Engineer: The target is bacterial ferrous iron transport protein A: MLRPLSDLKSGERGIVRELQGGRRLAARLAGLGLTPGALVGVVHNYGRGPLTVAVLHTRVALGLGQAARVLVETTEAER
The starting nanobody, numbered sequentially along its chain, is: EVQLVESGGGVVQPGGSLRLSCVASRINIGGNAMAWYRQTPGNQRDWLATINDDGDAVYADSVKGRFTVSRDNAKNTVYLQMNSLRPEDTALYYCRDMNRGYWGQGTLVTVSS

Predicted complex (target, then binder):
């Protein structure tokens, strides 16, 4: 199911499907490996403030607002 | 301090429409992404839609084509137009500031025949 990356819990993973925003934001996120089709995993998300995510063997800190603009496909939200 | 106040909830028959409002105070939404969620008893809050600061919007599959999110930055307000309502749309509806993560208190929508 489609969800904002900011809503994934620590330990959940998803496939990037869509980036909401203009070209500048999409280019910045693509430079971090957050492109459609990429696998992303949430390392830390406490629901407030920045998330730490894993993509392309790299850990990246994303602001809540940035993560909210990355739409990911997950199989379910049980974790 | 910061408050998001939803309104416009109520009881409607299936197939009906409602328009929800979310008025923000002590935060200017003009640079923020804003979102709508809903929650049924015993479940997590479900994401429905996000509207970017420039008005661009994305929707969850369950509401795409039926719900429309919009914003009026001059009134510091976000709206959710809900059409073709179904009993499964019955929930407490929340707006959320996606930059800082503030939540509103929710407005109840009941769809029943």
């Amino acid at each position: 199911m489609l969800r904002p990356l900011s809503d994934l819990k620590s330990g959940e993973r998803g496939i990037v499907r869509e980036l909401q925003g203009g070209r500048r934001l999409a280019a910045r996120l693509a430079g971090l490996g957050l492109t459609p089709g990429a696998l992303v995993g949430v390392v830390h998300n406490y629901g407030r403030g920045p998330l730490t995510v894993a993509v392309l063997h790299t850990r990246v800190a994303l602001g809540l607002g940035q993560a909210a603009r990355v739409l990911v496909e997950t199989t379910e939200a049980e974790r | 301090e910061v408050q998001l106040v939803e309104s416009g909830g109520g009881v409607v028959q299936p197939g009906g429409s409602l328009r929800l409002s979310c008025v923000a105070s002590r935060i200017n939404i003009g640079g923020n992404a804003m979102a709508w969620y809903r929650q049924t008893p015993g479940n997590q809050r479900d994401w429905l839609a996000t509207i970017n600061d420039d008005g661009d919007a994305v929707y969850a599959d369950s509401v795409k084509g039926r719900f429309t999110v919009s914003r009026d930055n001059a009134k510091n307000t976000v709206y959710l137009q809900m059409n073709s309502l179904r009993p499964e749309d019955t929930a407490l509806y929340y707006c959320r500031d996606m930059n800082r993560g503030y939540w509103g208190q929710g407005t109840l929508v009941t769809v029943s025949s």

Analyst: The structures, and every verdict on whether binding rises, falls or holds, are computed rather than measured.

Engineer: Good or bad for binding: Gly31 to Asp, in the binder's CDR1?

Analyst: Good, by prediction, so this design becomes the current lead. Gly31 has no stable contact, and Asp only grazes target Arg69, so the gain may reflect loose charge attraction. Binder Trp47 and Met98 gain packing against target Leu2 and Pro4 respectively, while binder Arg96 and Met98 lose hydrogen bonds to the target's backbone.

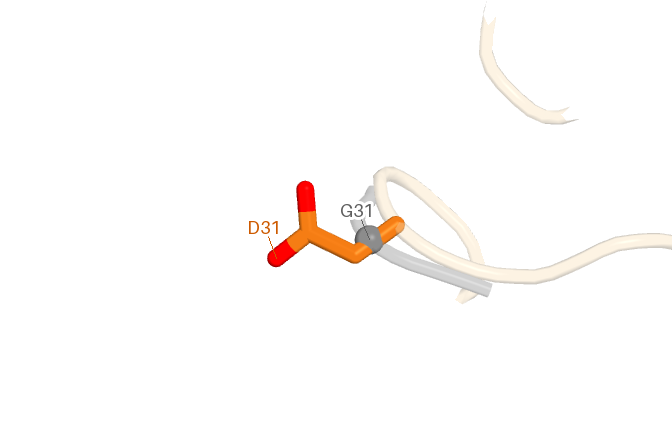
Gly31 to Asp, with no target residue near enough to draw; close-ups show old side chains in gray, new ones in orange and target residues in blue. Each close-up shows one of several predicted models, with close polar atoms joined by dashes; only those that persist from model to model count as bonds in the text.

Engineer: True or false: Asn99 to Asp, in CDR3, changes binding very little.

Analyst: False; predicted binding improves greatly, and this is the new lead. Asn only brushes target Leu64, Gly65 and Arg69, whereas the similarly sized but negative Asp forms a salt bridge with Arg69. That apparently outweighs losing binder Asp53's bridge to the same arginine and binder Thr50's contacts with target Gln20.

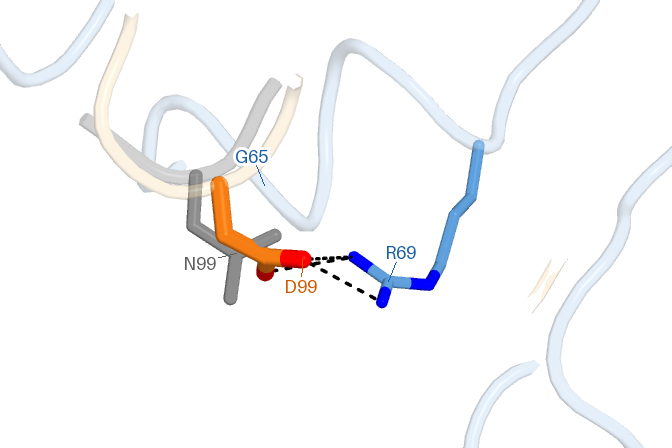
Asn99 to Asp, with target Gly65 and Arg69.

Engineer: Would Ala33 to Leu, Asn52 to Asp and Met98 to Ser, one in each CDR, leave it binding any differently?

Analyst: Yes, more weakly in the model, so the lead stays. Leu33 rests against target Ala68 and Arg69, which Ala hardly reaches. But Asp52 lacks Asn's hydrogen bond to Arg69, and the small, polar Ser98 gives up methionine's packing on target Pro4 and Ala68. The blame can't be assigned to any one change.

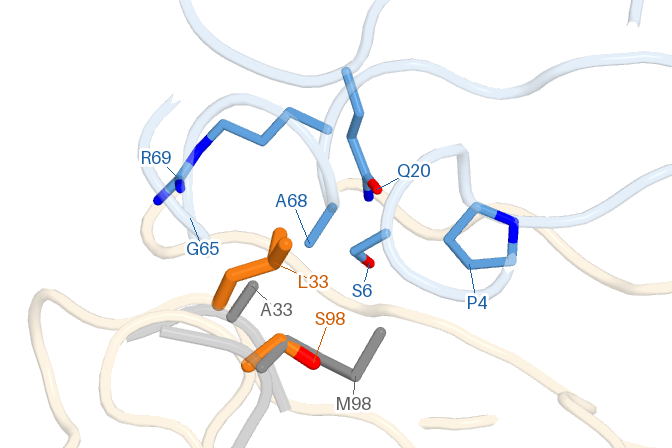
Met98 to Ser and Ala33 to Leu, with target Pro4, Ala68, Arg69 and neighbors.

Engineer: Are Asp31 to Gly, Asp99 to Met and Gly101 to Lys in CDR3 together good or bad?

Analyst: Bad, with a large predicted loss. No reliable binding arrangement emerges, so new contacts can't be read. Removing acids and adding a lysine plausibly makes the binder too positive near target Arg69.

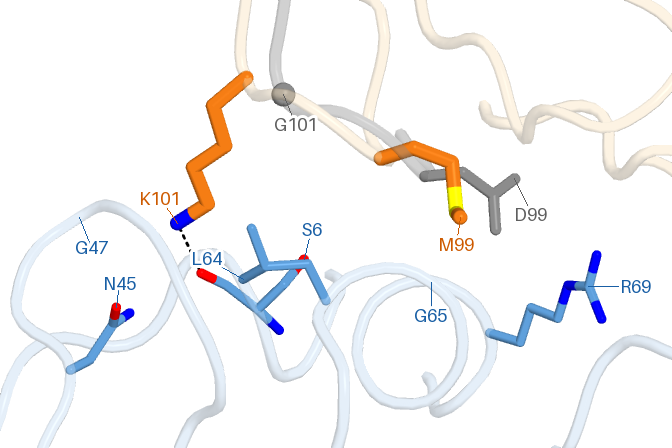
Asp99 to Met and Gly101 to Lys, with target Leu64, Gly65, Arg69 and neighbors.

Engineer: True or false: Val58 to Pro, in CDR2, makes little difference.

Analyst: False; modelled binding deteriorates. Pro lies against target Gln20 and Leu71 as Val does, but binder Asn52 loses its hydrogen bond to target Arg69, and binder Asp56 its backbone hydrogen bond to Gln20. Proline's rigid ring may distort this stretch.

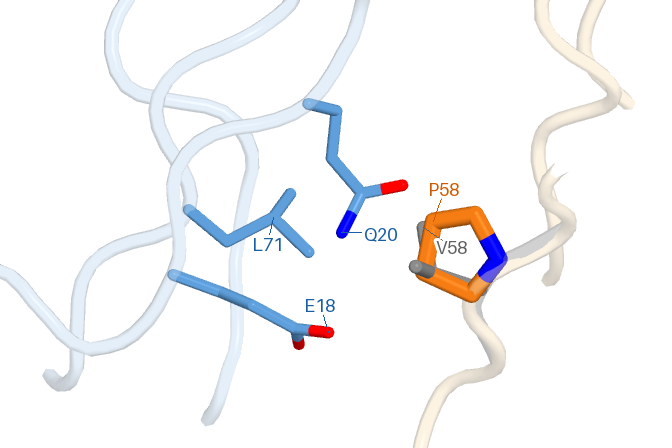
Val58 to Pro, with target Glu18, Gln20 and Leu71.

Engineer: Would Val58 to Phe bind any differently from the current lead?

Analyst: Yes, it is predicted to bind far more weakly. Phe also packs against target Gln20 and Leu71, and binder Asp53 regains its bridge to target Arg69, but Asp56's backbone bond goes again. I infer that a broad ring fits poorly here.

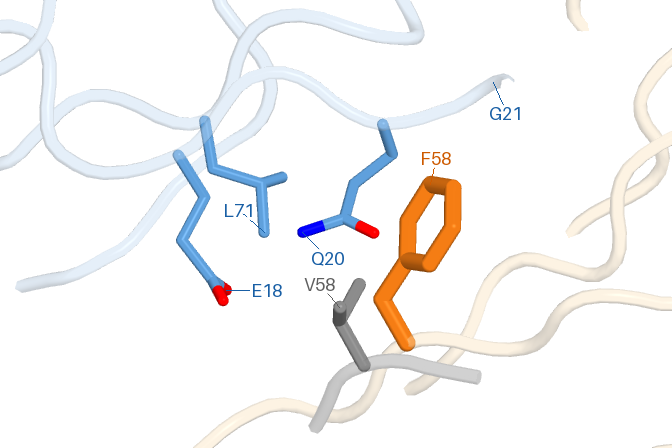
Val58 to Phe, with target Glu18, Gln20, Gly21 and Leu71.

Engineer: Good or bad: Asn32 to Arg, in CDR1?

Analyst: Bad, and by a wide computed margin. Both side chains merely skim target Arg69, so the contacts don't explain it. Repulsion between the arginines is a possibility.

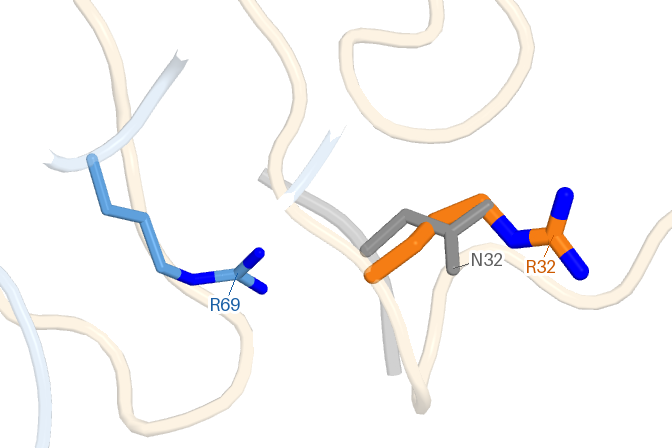
Asn32 to Arg, with target Arg69.

Engineer: True or false: Gly101 to Phe leaves binding much as it is.

Analyst: False; predicted binding weakens. Gly scarcely meets target Leu64, while Phe packs against it and target Arg48. The extra contact doesn't account for a loss; perhaps the loop needs glycine's flexibility.

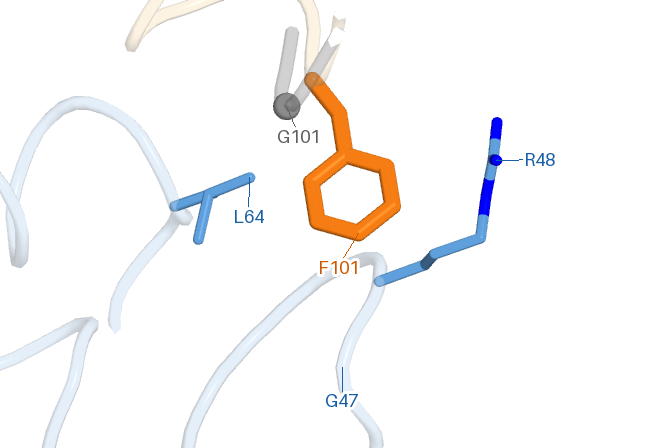
Gly101 to Phe, with target Gly47, Arg48 and Leu64.

Engineer: Would Ala33 to Leu, with Ala57 to Thr and Val58 to Lys in CDR2, alter binding?

Analyst: Yes, it is expected to bind more strongly, and all three changes enter the lead. Leu33 again adds packing on target Ala68 and Arg69, while Thr57, like Ala, only grazes target Gln20. Lys58 keeps valine's packing on Gln20 and target Leu71, and its charged tip adds a salt bridge to target Glu18. Binder Thr50 gains a hydrogen bond to Gln20 as binder Asn52 loses its bond to Arg69. The credit belongs to the set.

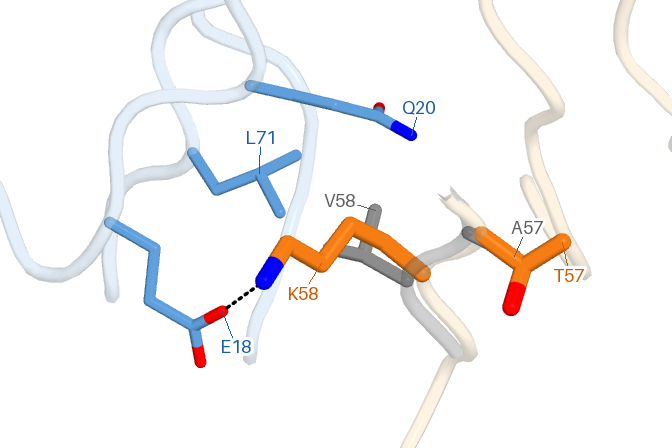
Val58 to Lys and Ala57 to Thr, with target Glu18, Gln20 and Leu71.

Engineer: Is Tyr59 to Phe, in CDR2, good or bad?

Analyst: Neither, by prediction, so the lead keeps Tyr. Either ring makes only glancing contact with target Leu2, suggesting that the hydroxyl contributes little.

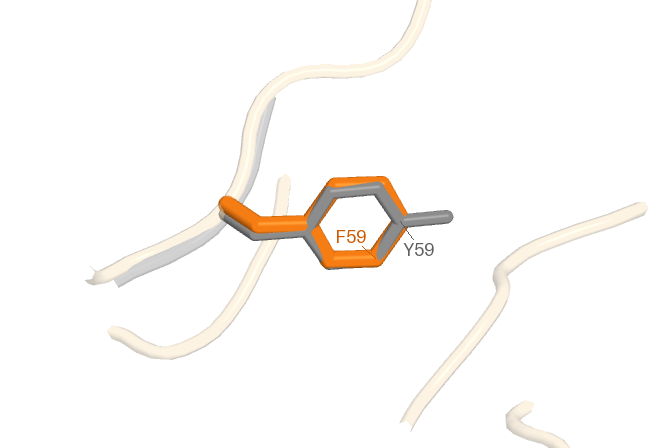
Tyr59 to Phe, with no target residue near enough to draw.

Engineer: True or false: Arg96 to Gly, in CDR3, hardly affects binding.

Analyst: False; computed binding drops. Arg96 forms a salt bridge with Asp7 in a target helix, and glycine has no lasting contact. Losing that charge pair is the likely cost.

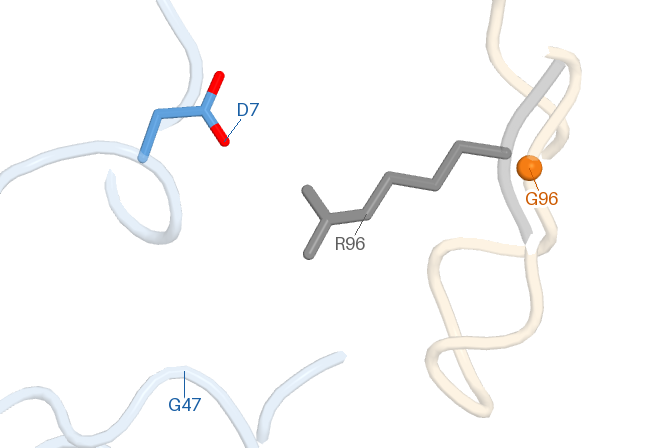
Arg96 to Gly, with target Asp7 and Gly47.

Engineer: Would Asp99 to Tyr make any difference?

Analyst: Yes, modelled binding is much weaker. Tyr packs on target Gly65 and hydrogen bonds to target Arg69, but the salt bridge is gone, as is binder Thr50's bond to target Gln20. A bulky, neutral donor or acceptor seems a poor substitute for the charge.

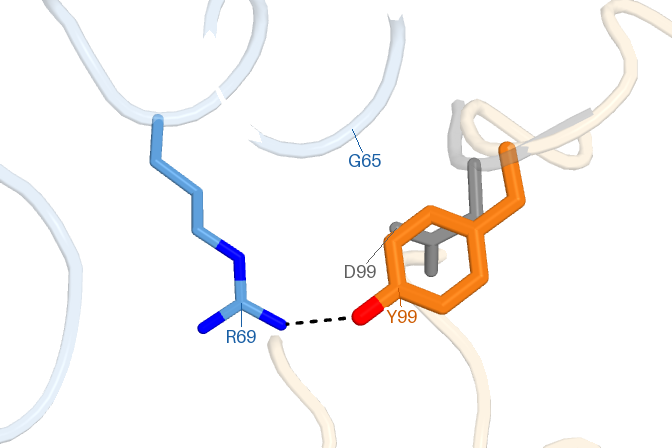
Asp99 to Tyr, with target Gly65 and Arg69.

Engineer: Good or bad: Leu33 to Arg?

Analyst: Bad; predicted binding falls sharply, and the model finds no trustworthy placement. Leu lies against target Ala68 and Arg69, so Arg would probably force like charges together where a nonpolar side chain fits.

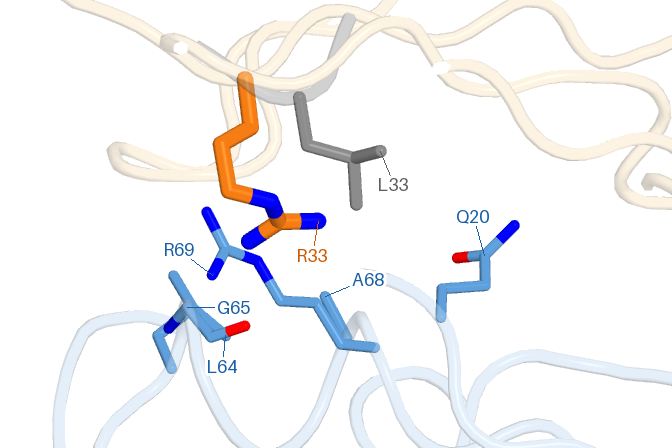
Leu33 to Arg, with target Ala68, Arg69 and neighbors.

Engineer: True or false: Ile51 to Pro and Asn52 to Asp in CDR2, plus Arg100 to Ile in CDR3, change little.

Analyst: False; predicted binding deteriorates greatly. The hold on target Gln20 unravels: Pro51 loses isoleucine's light touch, Asp52 only brushes it where Asn packs, and binder Thr50, Asp56 and Lys58 lose their bonds or packing to it. Ile100, like Arg, just skims target Leu64. A disturbed CDR2 seems likely, though no single change is isolated.

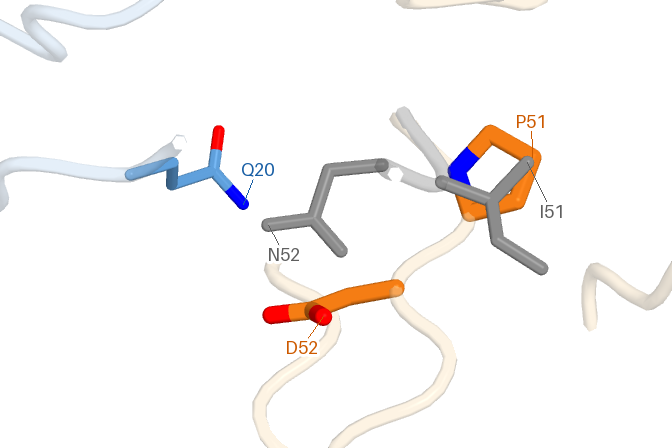
Asn52 to Asp and Ile51 to Pro, with target Gln20 and the old binder overlaid on the new pose.

Engineer: Would Asp99 to Met on its own bind differently?

Analyst: Yes, more weakly, the model says. Met trades the salt bridge for faint contact with target Leu64, Gly65 and Arg69. Asn, Tyr and Met all trail Asp here, which points to the negative charge.

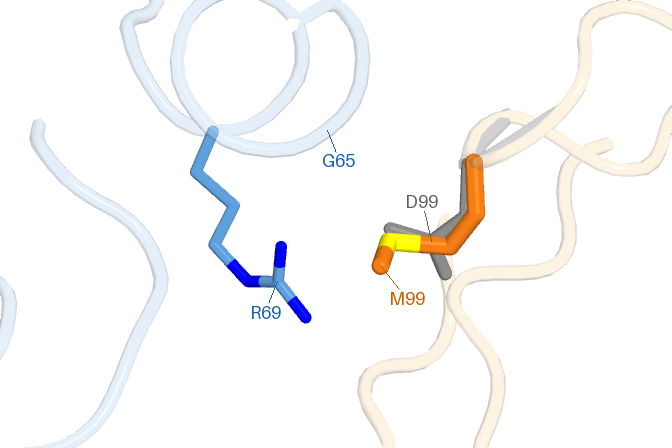
Asp99 to Met, with target Gly65 and Arg69.

Engineer: Good or bad: Met98 to Val?

Analyst: Bad, with a steep predicted decline. Met packs on target Pro4 and Ala68, while the shorter Val only grazes Ala68 and target Leu64. Binder Arg96 also loses its bridge to target Asp7, and binder Trp47 shifts from target Leu2 to Arg3. Methionine's reach may help seat the whole interface.

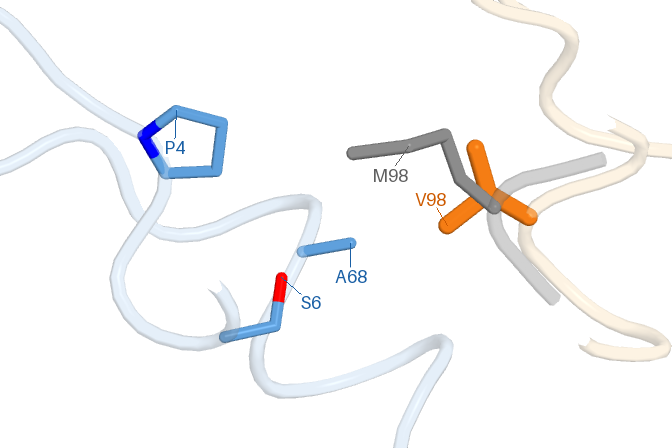
Met98 to Val, with target Pro4, Ser6 and Ala68.

Engineer: True or false: Thr50 to Ile, in CDR2, has little effect.

Analyst: False; computed binding worsens. Ile packs on target Gln20 and Leu71 but cannot make threonine's hydrogen bond to Gln20. Binder Asn52 switches from packing on Gln20 to bonding with it, yet Asp56's backbone bond and Trp47's packing on Leu71 disappear. A small polar residue appears to suit this spot better.

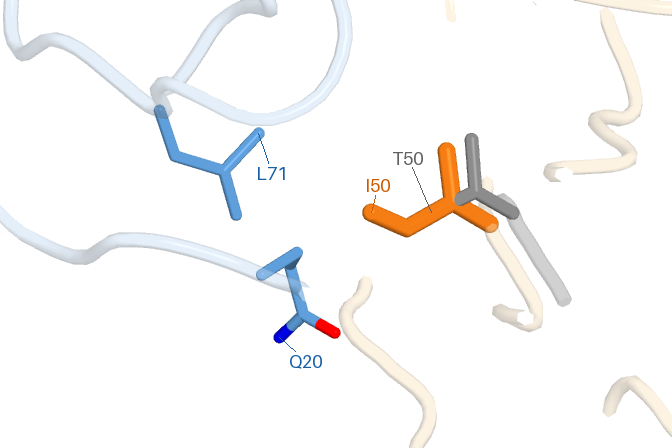
Thr50 to Ile, with target Gln20 and Leu71.

Engineer: Which design is best overall?

Analyst: The one carrying Gly31 to Asp, Ala33 to Leu, Ala57 to Thr, Val58 to Lys and Asn99 to Asp. It has a confidently modelled interface and is predicted to bind far better than the start: EVQLVESGGGVVQPGGSLRLSCVASRINIGDNLMAWYRQTPGNQRDWLATINDDGDTKYADSVKGRFTVSRDNAKNTVYLQMNSLRPEDTALYYCRDMDRGYWGQGTLVTVSS

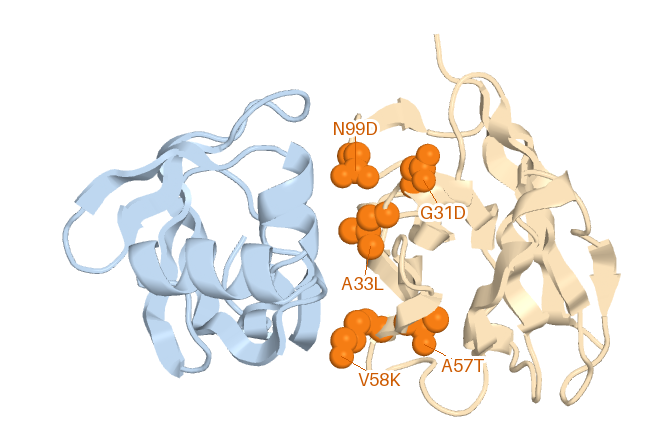
The final complex, with the target pale blue, the binder pale orange and side chains that differ from the start as orange spheres.

Engineer: What does this target want from a binder?

Analyst: The predictions favor matched charges: binder Asp99 for target Arg69, with Asp31 nearby, and binder Arg96 for target Asp7, which framework Tyr37 also hydrogen bonds. Binder Lys58 pairs with target Glu18, though its benefit, like Leu33's, appears only in combination.

They also favor nonpolar packing: a long Met98 on target Pro4 and Ala68, Leu33 on target Ala68 and Arg69, and framework Trp47 on target Leu2, Pro4 and Leu71. Target Gln20 is held by hydrogen bonds from binder Thr50 and the Asp56 backbone, with Asn52 packed alongside.

The changes to avoid, on these predictions, are arginine at binder position 32 or 33, a neutral residue at 99, glycine at 96, a short side chain at 98, proline or phenylalanine at 58, and added nonpolar bulk at 50 or 101.